# A nanobody against the helical surface of a DUF4315 protein

The surface covered by the binder is built from helices and is largely polar, with glutamines and charged side chains interspersed among leucines and an isoleucine. It belongs to a DUF4315 domain-containing protein from Eubacteriales, and the sequence shown may be one domain of that protein. The binder is a 122-residue nanobody (VHH), numbered sequentially along its chain rather than by an antibody scheme. All structures and binding changes described here are computational predictions, not measurements.

Target sequence: MQRITHRENGAITVTDAAQAAEKLARFEDLCEQLEAQQEQIGAQLAALRAAGKEKTARFRELMGQKLVNASTIGLLKGSGLL

Starting nanobody: QVQLQESGGGLVQAGGSLRLSCAASGTNIGLNDSGWYRQAPGKERELVASITSLGDIKYADSVKGRFTISRDNAKNTVYLQMNSLKPEDTAVYYCAVIRPPTRSRPSSKDYWGQGTQVTVSS

Predicted complex (target, then binder):
Amino acid sequence: MQRITHRENGAITVTDAAQAAEKLARFEDLCEQLEAQQEQIGAQLAALRAAGKEKTARFRELMGQKLVNASTIGLLKGSGLL
Amino acid sequence: QVQLQESGGGLVQAGGSLRLSCAASGTNIGLNDSGWYRQAPGKERELVASITSLGDIKYADSVKGRFTISRDNAKNTVYLQMNSLKPEDTAVYYCAVIRPPTRSRPSSKDYWGQGTQVTVSS
Repeated sequence: MQRITHRENGAITVTDAAQAAEKLARFEDLCEQLEAQQEQIGAQLAALRAAGKEKTARFRELMGQKLVNASTIGLLKGSGLL
Repeated sequence: QVQLQESGGGLVQAGGSLRLSCAASGTNIGLNDSGWYRQAPGKERELVASITSLGDIKYADSVKGRFTISRDNAKNTVYLQMNSLKPEDTAVYYCAVIRPPTRSRPSSKDYWGQGTQVTVSS
């Protein structure tokens, strides 16, 4: 990771404020996409359950994807980034 | 700032194979839908293959059994393996990435590459 913030005696600075804002906006966009995908996966899992398809490879793939995303979100929340 | 760079096109004999690559930057292909489209001279652009963010795949009838779409999320790249190529497959092939709606961006957004030429000689 290339660092764009710098610490000196507790102060945080950036060399390029526009670059820092752009990176934060991309991070926030990523977080919203993760949340939207979790909603999509939840809807598809519910549909598969209603159709009696809980023991299919597709259901397991979606559960796996949901778990990976939930772990990512949990890391971000536990770190104070969400 | 989303950029899609296609590669792998060229001239190939009928019956041959090509593999197209679409390297994405500025977006994560694992969170978006992706696809390959083609346009031959004088024709409308048509869907060749698509893969949703959740892994659902569709193919045009004309390429089923010959073409395979795939993606590598670690490389942020979408692929199209084209086998048993025919002169009718001659076209410019475009990569597309479709960002689905989110709370702050409630409409979808399509991103397109500049295209790569595939020419299949008889």

At the outset, CDR1 of the binder lies against Gln33, Leu34 and Gln37 of the target. In CDR2, Leu54 rests on target Gln37, Gln40, Ile41, Gln44 and Leu62, while Asp56 pairs with target Arg58. CDR3 meets the target's acidic Asp29 and Glu32. Each design carries one or more swaps in the binder and is compared with the parent sequence, meaning the best one found up to that point.

## CDR1 and CDR2 on the target helices

Gly30Ala/Leu31Trp is expected to reduce affinity. In the parent sequence, the Gly30 backbone hydrogen-bonds to target Gln37, and Leu31 packs against target Gln33, Leu34 and Gln37. Ala30 only grazes Gln37, while the tryptophan leaves Gln33 and extends to target Leu30 and Asn69. Binder Asn32 also loses its hydrogen bond to Gln33, and binder Leu54 its contact with Gln44. The added bulk may displace the loop, although the effects of the two swaps cannot be separated.

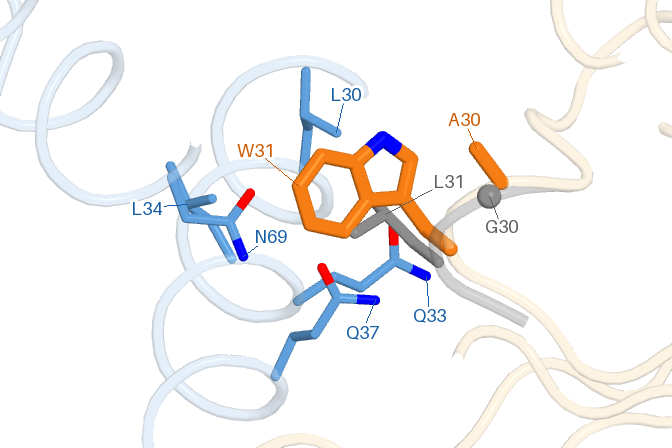
Gly30Ala/Leu31Trp near target Leu30, Gln33, Leu34, Gln37 and Asn69, with old side chains in gray, new ones in orange and target residues in blue. Throughout, dashed lines are the polar contacts of just the one model drawn; the description keeps to bonds found in a majority of the models.

The CDR2 design Ser53Val is a poorer predicted binder. The serine sits at the margin of target Gln37, Gln40 and Gln65, and the valine variant yields no reliable binding pose. A branched, nonpolar side chain may be ill suited to these amides, but that explanation is tentative.

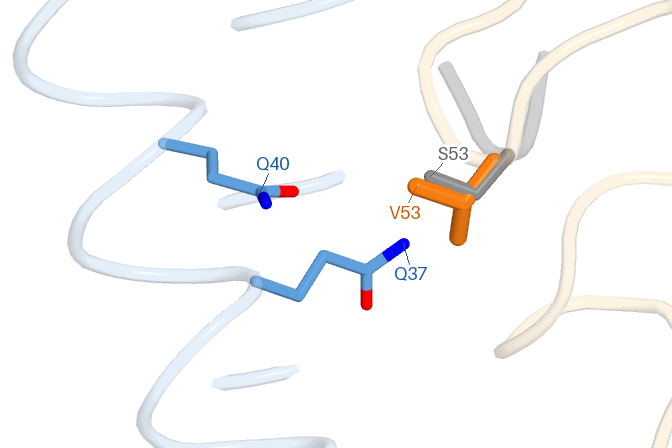
Ser53Val beside target Gln37 and Gln40.

Gly26Tyr, in CDR1, is predicted to bind more tightly. The glycine has no persistent contact with the target, whereas the tyrosine lies against target Arg26. Aromatic rings pair well with the flat, charged end of an arginine, and the gain plausibly comes from this extension of the interface. Tyr26 is carried forward in the parent sequence.

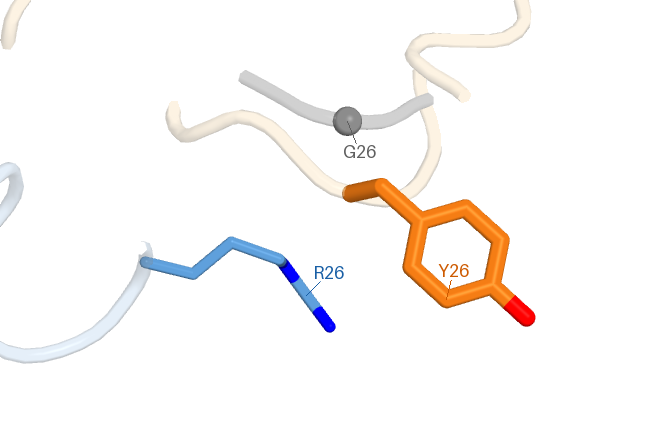
Gly26Tyr beside target Arg26.

## CDR3 and the acidic patch

Thr102Trp leaves predicted affinity essentially unchanged. The threonine hydrogen-bonds to target Glu32 and packs against Glu32 and Gln33. Tryptophan preserves these interactions and also reaches target Asp29, but binder Ser104 loses its backbone hydrogen bond to Glu32. The gain and the loss may cancel, and Thr102 is retained.

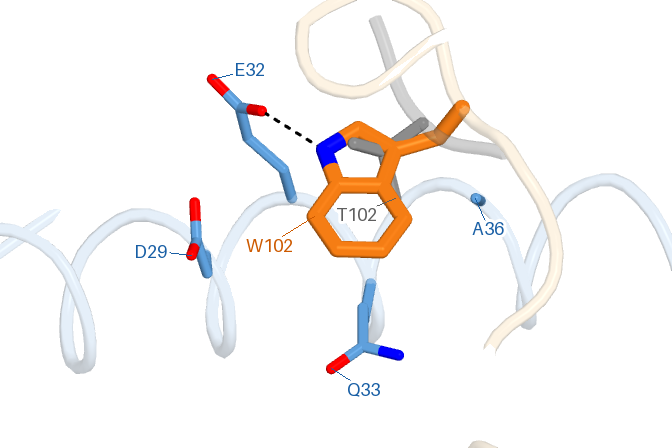
Thr102Trp with target Asp29, Glu32, Gln33 and Ala36.

Ser104His is predicted to impair binding. Ser104 engages target Glu32 through both its hydroxyl and its backbone. Histidine still hydrogen-bonds to the glutamate and packs against it, but the backbone interaction disappears. The small serine probably lets the loop approach the carboxylate in a way that the ring does not.

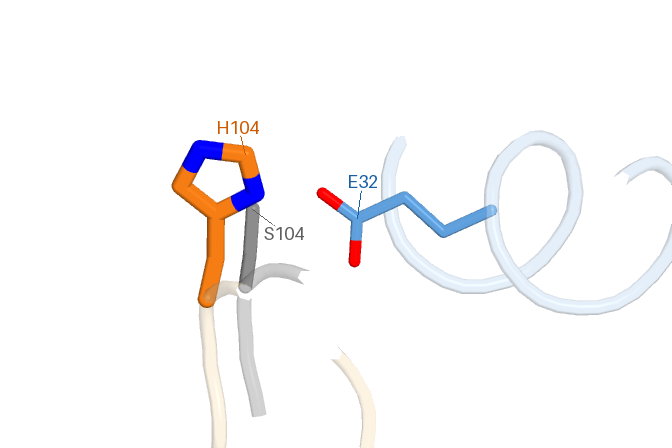
Ser104His beside target Glu32.

With Arg103Lys, no appreciable change in affinity is expected. In the current parent sequence, Arg103 forms a salt bridge with target Glu35. Lysine gives up that bridge and merely brushes target Glu32, which suggests that this particular pairing is dispensable, at least while the residue stays positively charged. The arginine remains in place.

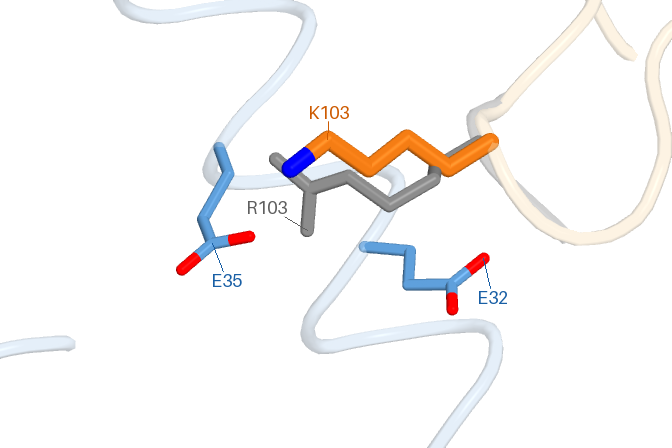
Arg103Lys near target Glu32 and Glu35.

Arg103Met is predicted to bind more weakly. Methionine replaces the bridge to target Glu35 with no lasting contact, and the backbone hydrogen bond from binder Ser104 to target Glu32 is lost as well. Since lysine also lacks the bridge without a penalty, a general attraction between a positive side chain and the acidic patch may be what counts.

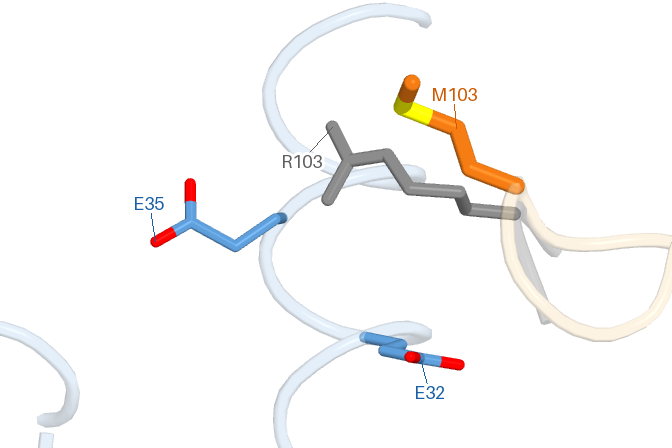
Arg103Met near target Glu32 and Glu35.

Thr102Lys is expected to reduce affinity sharply. The threonine's hydrogen bond to target Glu32 and its packing on Glu32 and Gln33 have no counterpart to examine, because the variant cannot be placed on the target with confidence. Size alone is an unlikely cause, given that tryptophan is tolerated. A charged group may fit poorly in this closely packed position, even with acidic residues nearby.

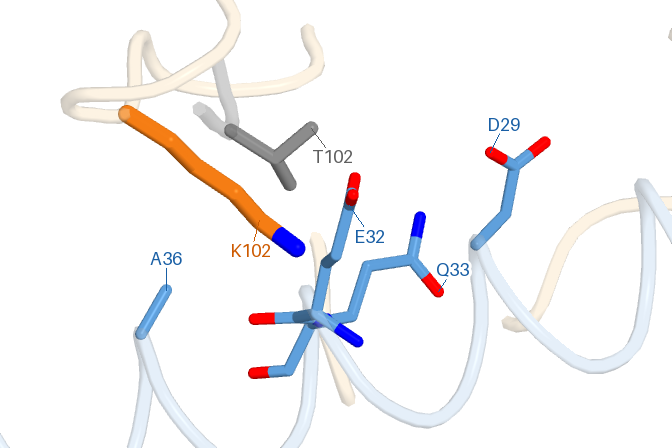
Thr102Lys with target Asp29, Glu32, Gln33 and Ala36.

## CDR2 and the flanking loops

Gly55Glu/Ser104Thr is a much poorer predicted binder. Gly55 makes only glancing contact with target Arg58. The glutamate packs against that arginine but brings its negative charge close to target Glu61. In CDR3, Thr104 lacks the serine's hydrogen bonds to target Glu32 and instead lies at the fringe of Glu39, suggesting a shifted pose. Charge repulsion and the lost hold on Glu32 could each contribute.

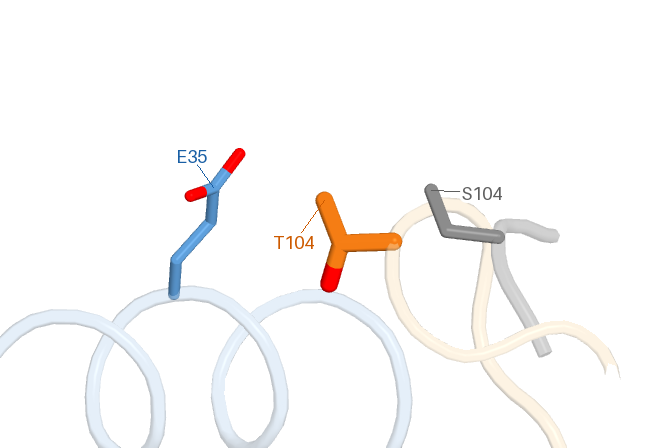
Ser104Thr near target Glu35, with the previous binder superimposed on the new pose.

Ser53Arg is predicted to bind about as tightly as the parent sequence. Where serine has only marginal contacts, the arginine hydrogen-bonds to target Gln40 through its side chain and to Gln37 and Gln65 through its backbone. These bonds bring no net benefit, perhaps because ordering and desolvating a long, charged side chain is costly. The contrast with valine hints that polarity matters more than size here. Ser53 is kept.

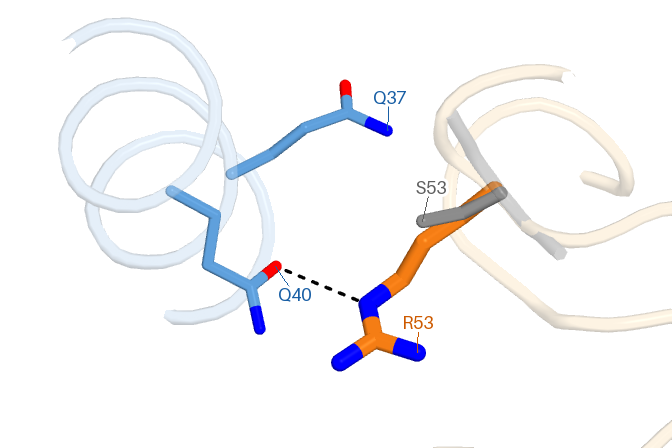
Ser53Arg beside target Gln37 and Gln40.

Tyr26Glu/Leu54Tyr is predicted to impair binding severely. Glu26 keeps the packing against target Arg26 and adds a salt bridge to it. Tyr54 retains the backbone hydrogen bond to target Arg58 and the contacts with Gln40 and Gln44, but loses the leucine's packing on Gln37 and Ile41. Binder Arg105 also parts from target Asp29. A poor fit of the ring at position 54 is a reasonable suspect, though neither swap is tested alone.

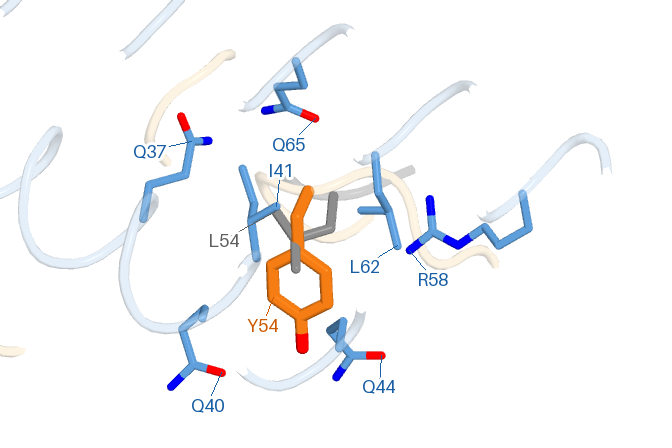
Leu54Tyr among target Gln37, Gln40, Ile41, Gln44, Arg58, Leu62 and Gln65.

## CDR1 and the CDR3 stem around target Gln33 and Gln37

Ile29Leu/Gly30Lys is expected to enhance affinity. Binder position 29 has no sustained target contact with either side chain. Lys30 preserves the glycine's backbone hydrogen bond to target Gln37 and adds side-chain bonds to Gln37 and Asn69, whose amide oxygens are good partners for an amino group. Binder Leu54 also gains a backbone hydrogen bond to target Gln65. The lysine offers the more visible explanation, but Leu29 could help by shaping the loop, so the credit belongs to the pair. Both swaps enter the parent sequence.

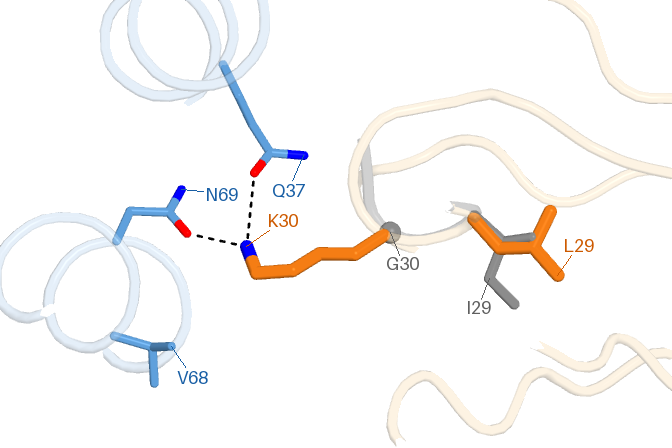
Ile29Leu/Gly30Lys with target Gln37, Val68 and Asn69.

Leu31Phe has little effect on predicted binding. The ring maintains the leucine's packing on target Gln33, Leu34 and Gln37 and also reaches target Leu30. In exchange, binder Asn32 loses its hydrogen bond to Gln33, Ser53 loses the one it now makes to Gln37, and Thr102 no longer packs on Glu32. The larger hydrophobic surface seems to be offset by disturbance of its neighbors, and Leu31 stays.

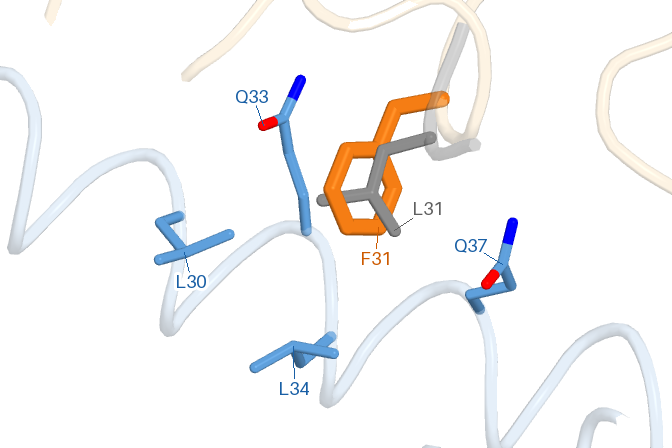
Leu31Phe against target Leu30, Gln33, Leu34 and Gln37.

The design carrying Leu31Thr is predicted to bind more weakly. Threonine packs on target Gln33 and hydrogen-bonds to it, but no longer reaches Leu34 or Gln37, and binder Leu54 loses contact with target Gln44. The new polar interaction apparently cannot make up for the leucine's nonpolar packing.

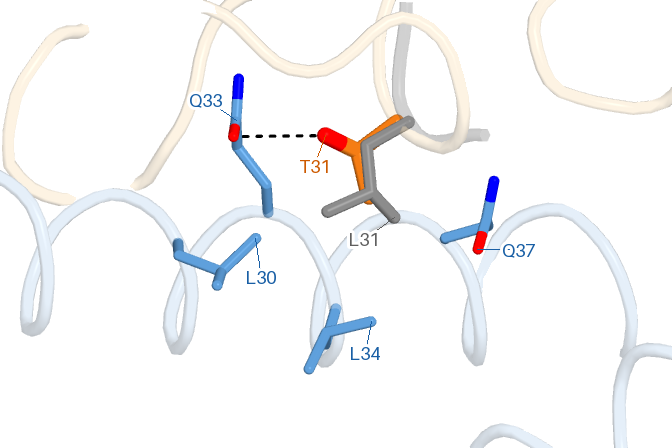
Leu31Thr near target Leu30, Gln33, Leu34 and Gln37.

Pro100Thr, in CDR3, is a better predicted binder. Proline and threonine alike only skim target Gln33, so the contacts do not explain the gain. Removing the proline's backbone constraint may allow the loop to settle more favorably. Thr100 becomes part of the parent sequence.

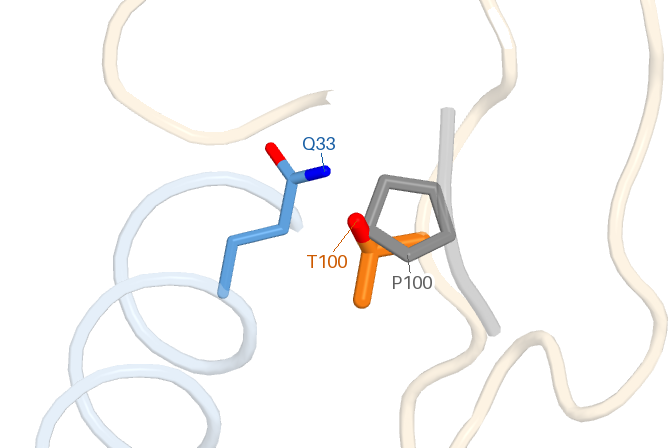
Pro100Thr near target Gln33.

Leu31Tyr is expected to reduce affinity. Like phenylalanine, tyrosine adds target Leu30 to the leucine's contacts with Gln33, Leu34 and Gln37, but here binder Lys30 loses its side-chain hydrogen bond to Gln37. The hydroxyl may be awkward to accommodate beside the target's leucines. Taken together, the variants at position 31 point to a preference for a nonpolar side chain of moderate size.

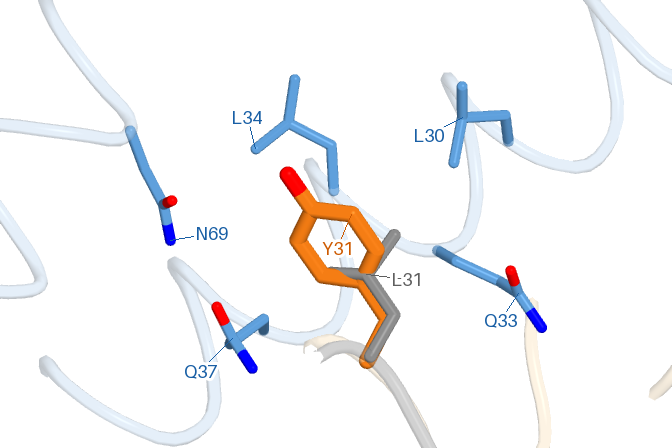
Leu31Tyr with target Leu30, Gln33, Leu34, Gln37 and Asn69.

For Thr100Val, predicted affinity stays about level. Valine has nearly the shape of threonine and is just as peripheral to target Gln33. The hydroxyl therefore seems unimportant, which is consistent with an effect of this position on loop conformation. Thr100 is retained.

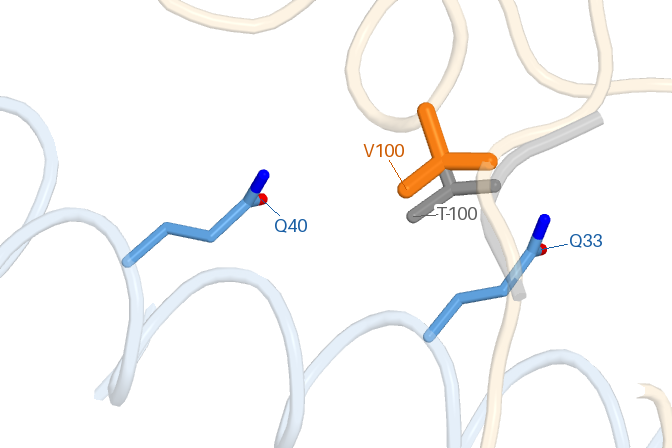
Thr100Val near target Gln33 and Gln40.

## The resulting complex

The best design overall is Gly26Tyr/Ile29Leu/Gly30Lys/Pro100Thr. It is predicted to bind far more tightly than the starting nanobody, and its interface is modelled with confidence.

Final nanobody: QVQLQESGGGLVQAGGSLRLSCAASYTNLKLNDSGWYRQAPGKERELVASITSLGDIKYADSVKGRFTISRDNAKNTVYLQMNSLKPEDTAVYYCAVIRTPTRSRPSSKDYWGQGTQVTVSS

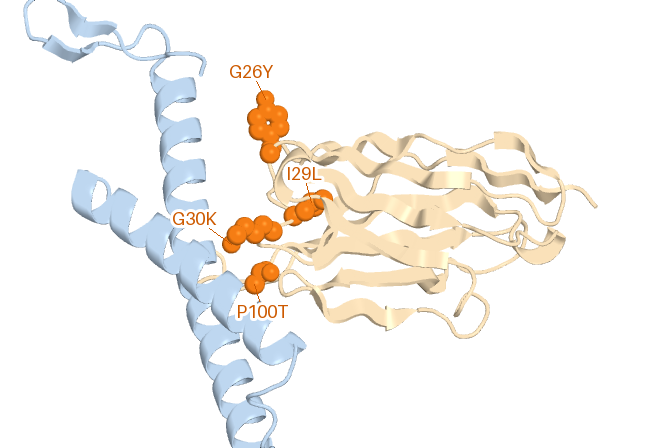
The whole final complex, with the target in pale blue, the binder in pale orange and side chains that differ from the start as orange spheres.

## What the target asks of a binder

The predictions favor leucines at binder positions 31 and 54, the first on target Gln33, Leu34 and Gln37 and the second around Ile41 and Leu62. Phenylalanine is tolerated at 31, whereas threonine and tyrosine are disfavored. Polar contacts surround this packing: binder Asn32 with target Gln33, Ser53 with Gln37, and Asp56 with Arg58. In CDR1, the favored additions are tyrosine at 26, against target Arg26, and lysine at 30, reaching target Gln37 and Asn69, the latter assessed only alongside Leu29.

At the acidic patch, the predictions favor an uncharged hydrogen-bond donor at binder position 102 and serine at 104, both directed at target Glu32. They also favor a positive residue at 103, while Arg105 pairs with target Asp29. Threonine or valine suits position 100 better than the original proline.

The single swaps to avoid elsewhere are valine at 53, lysine at 102, methionine at 103 and histidine at 104. Tryptophan at 31, tyrosine at 54, glutamate at 55 and threonine at 104 also warrant caution, although each appears only in a paired swap with weaker predicted binding. Added contacts are not sufficient on this surface, and the predictions tend to favor those that leave the existing packing and hydrogen bonds intact.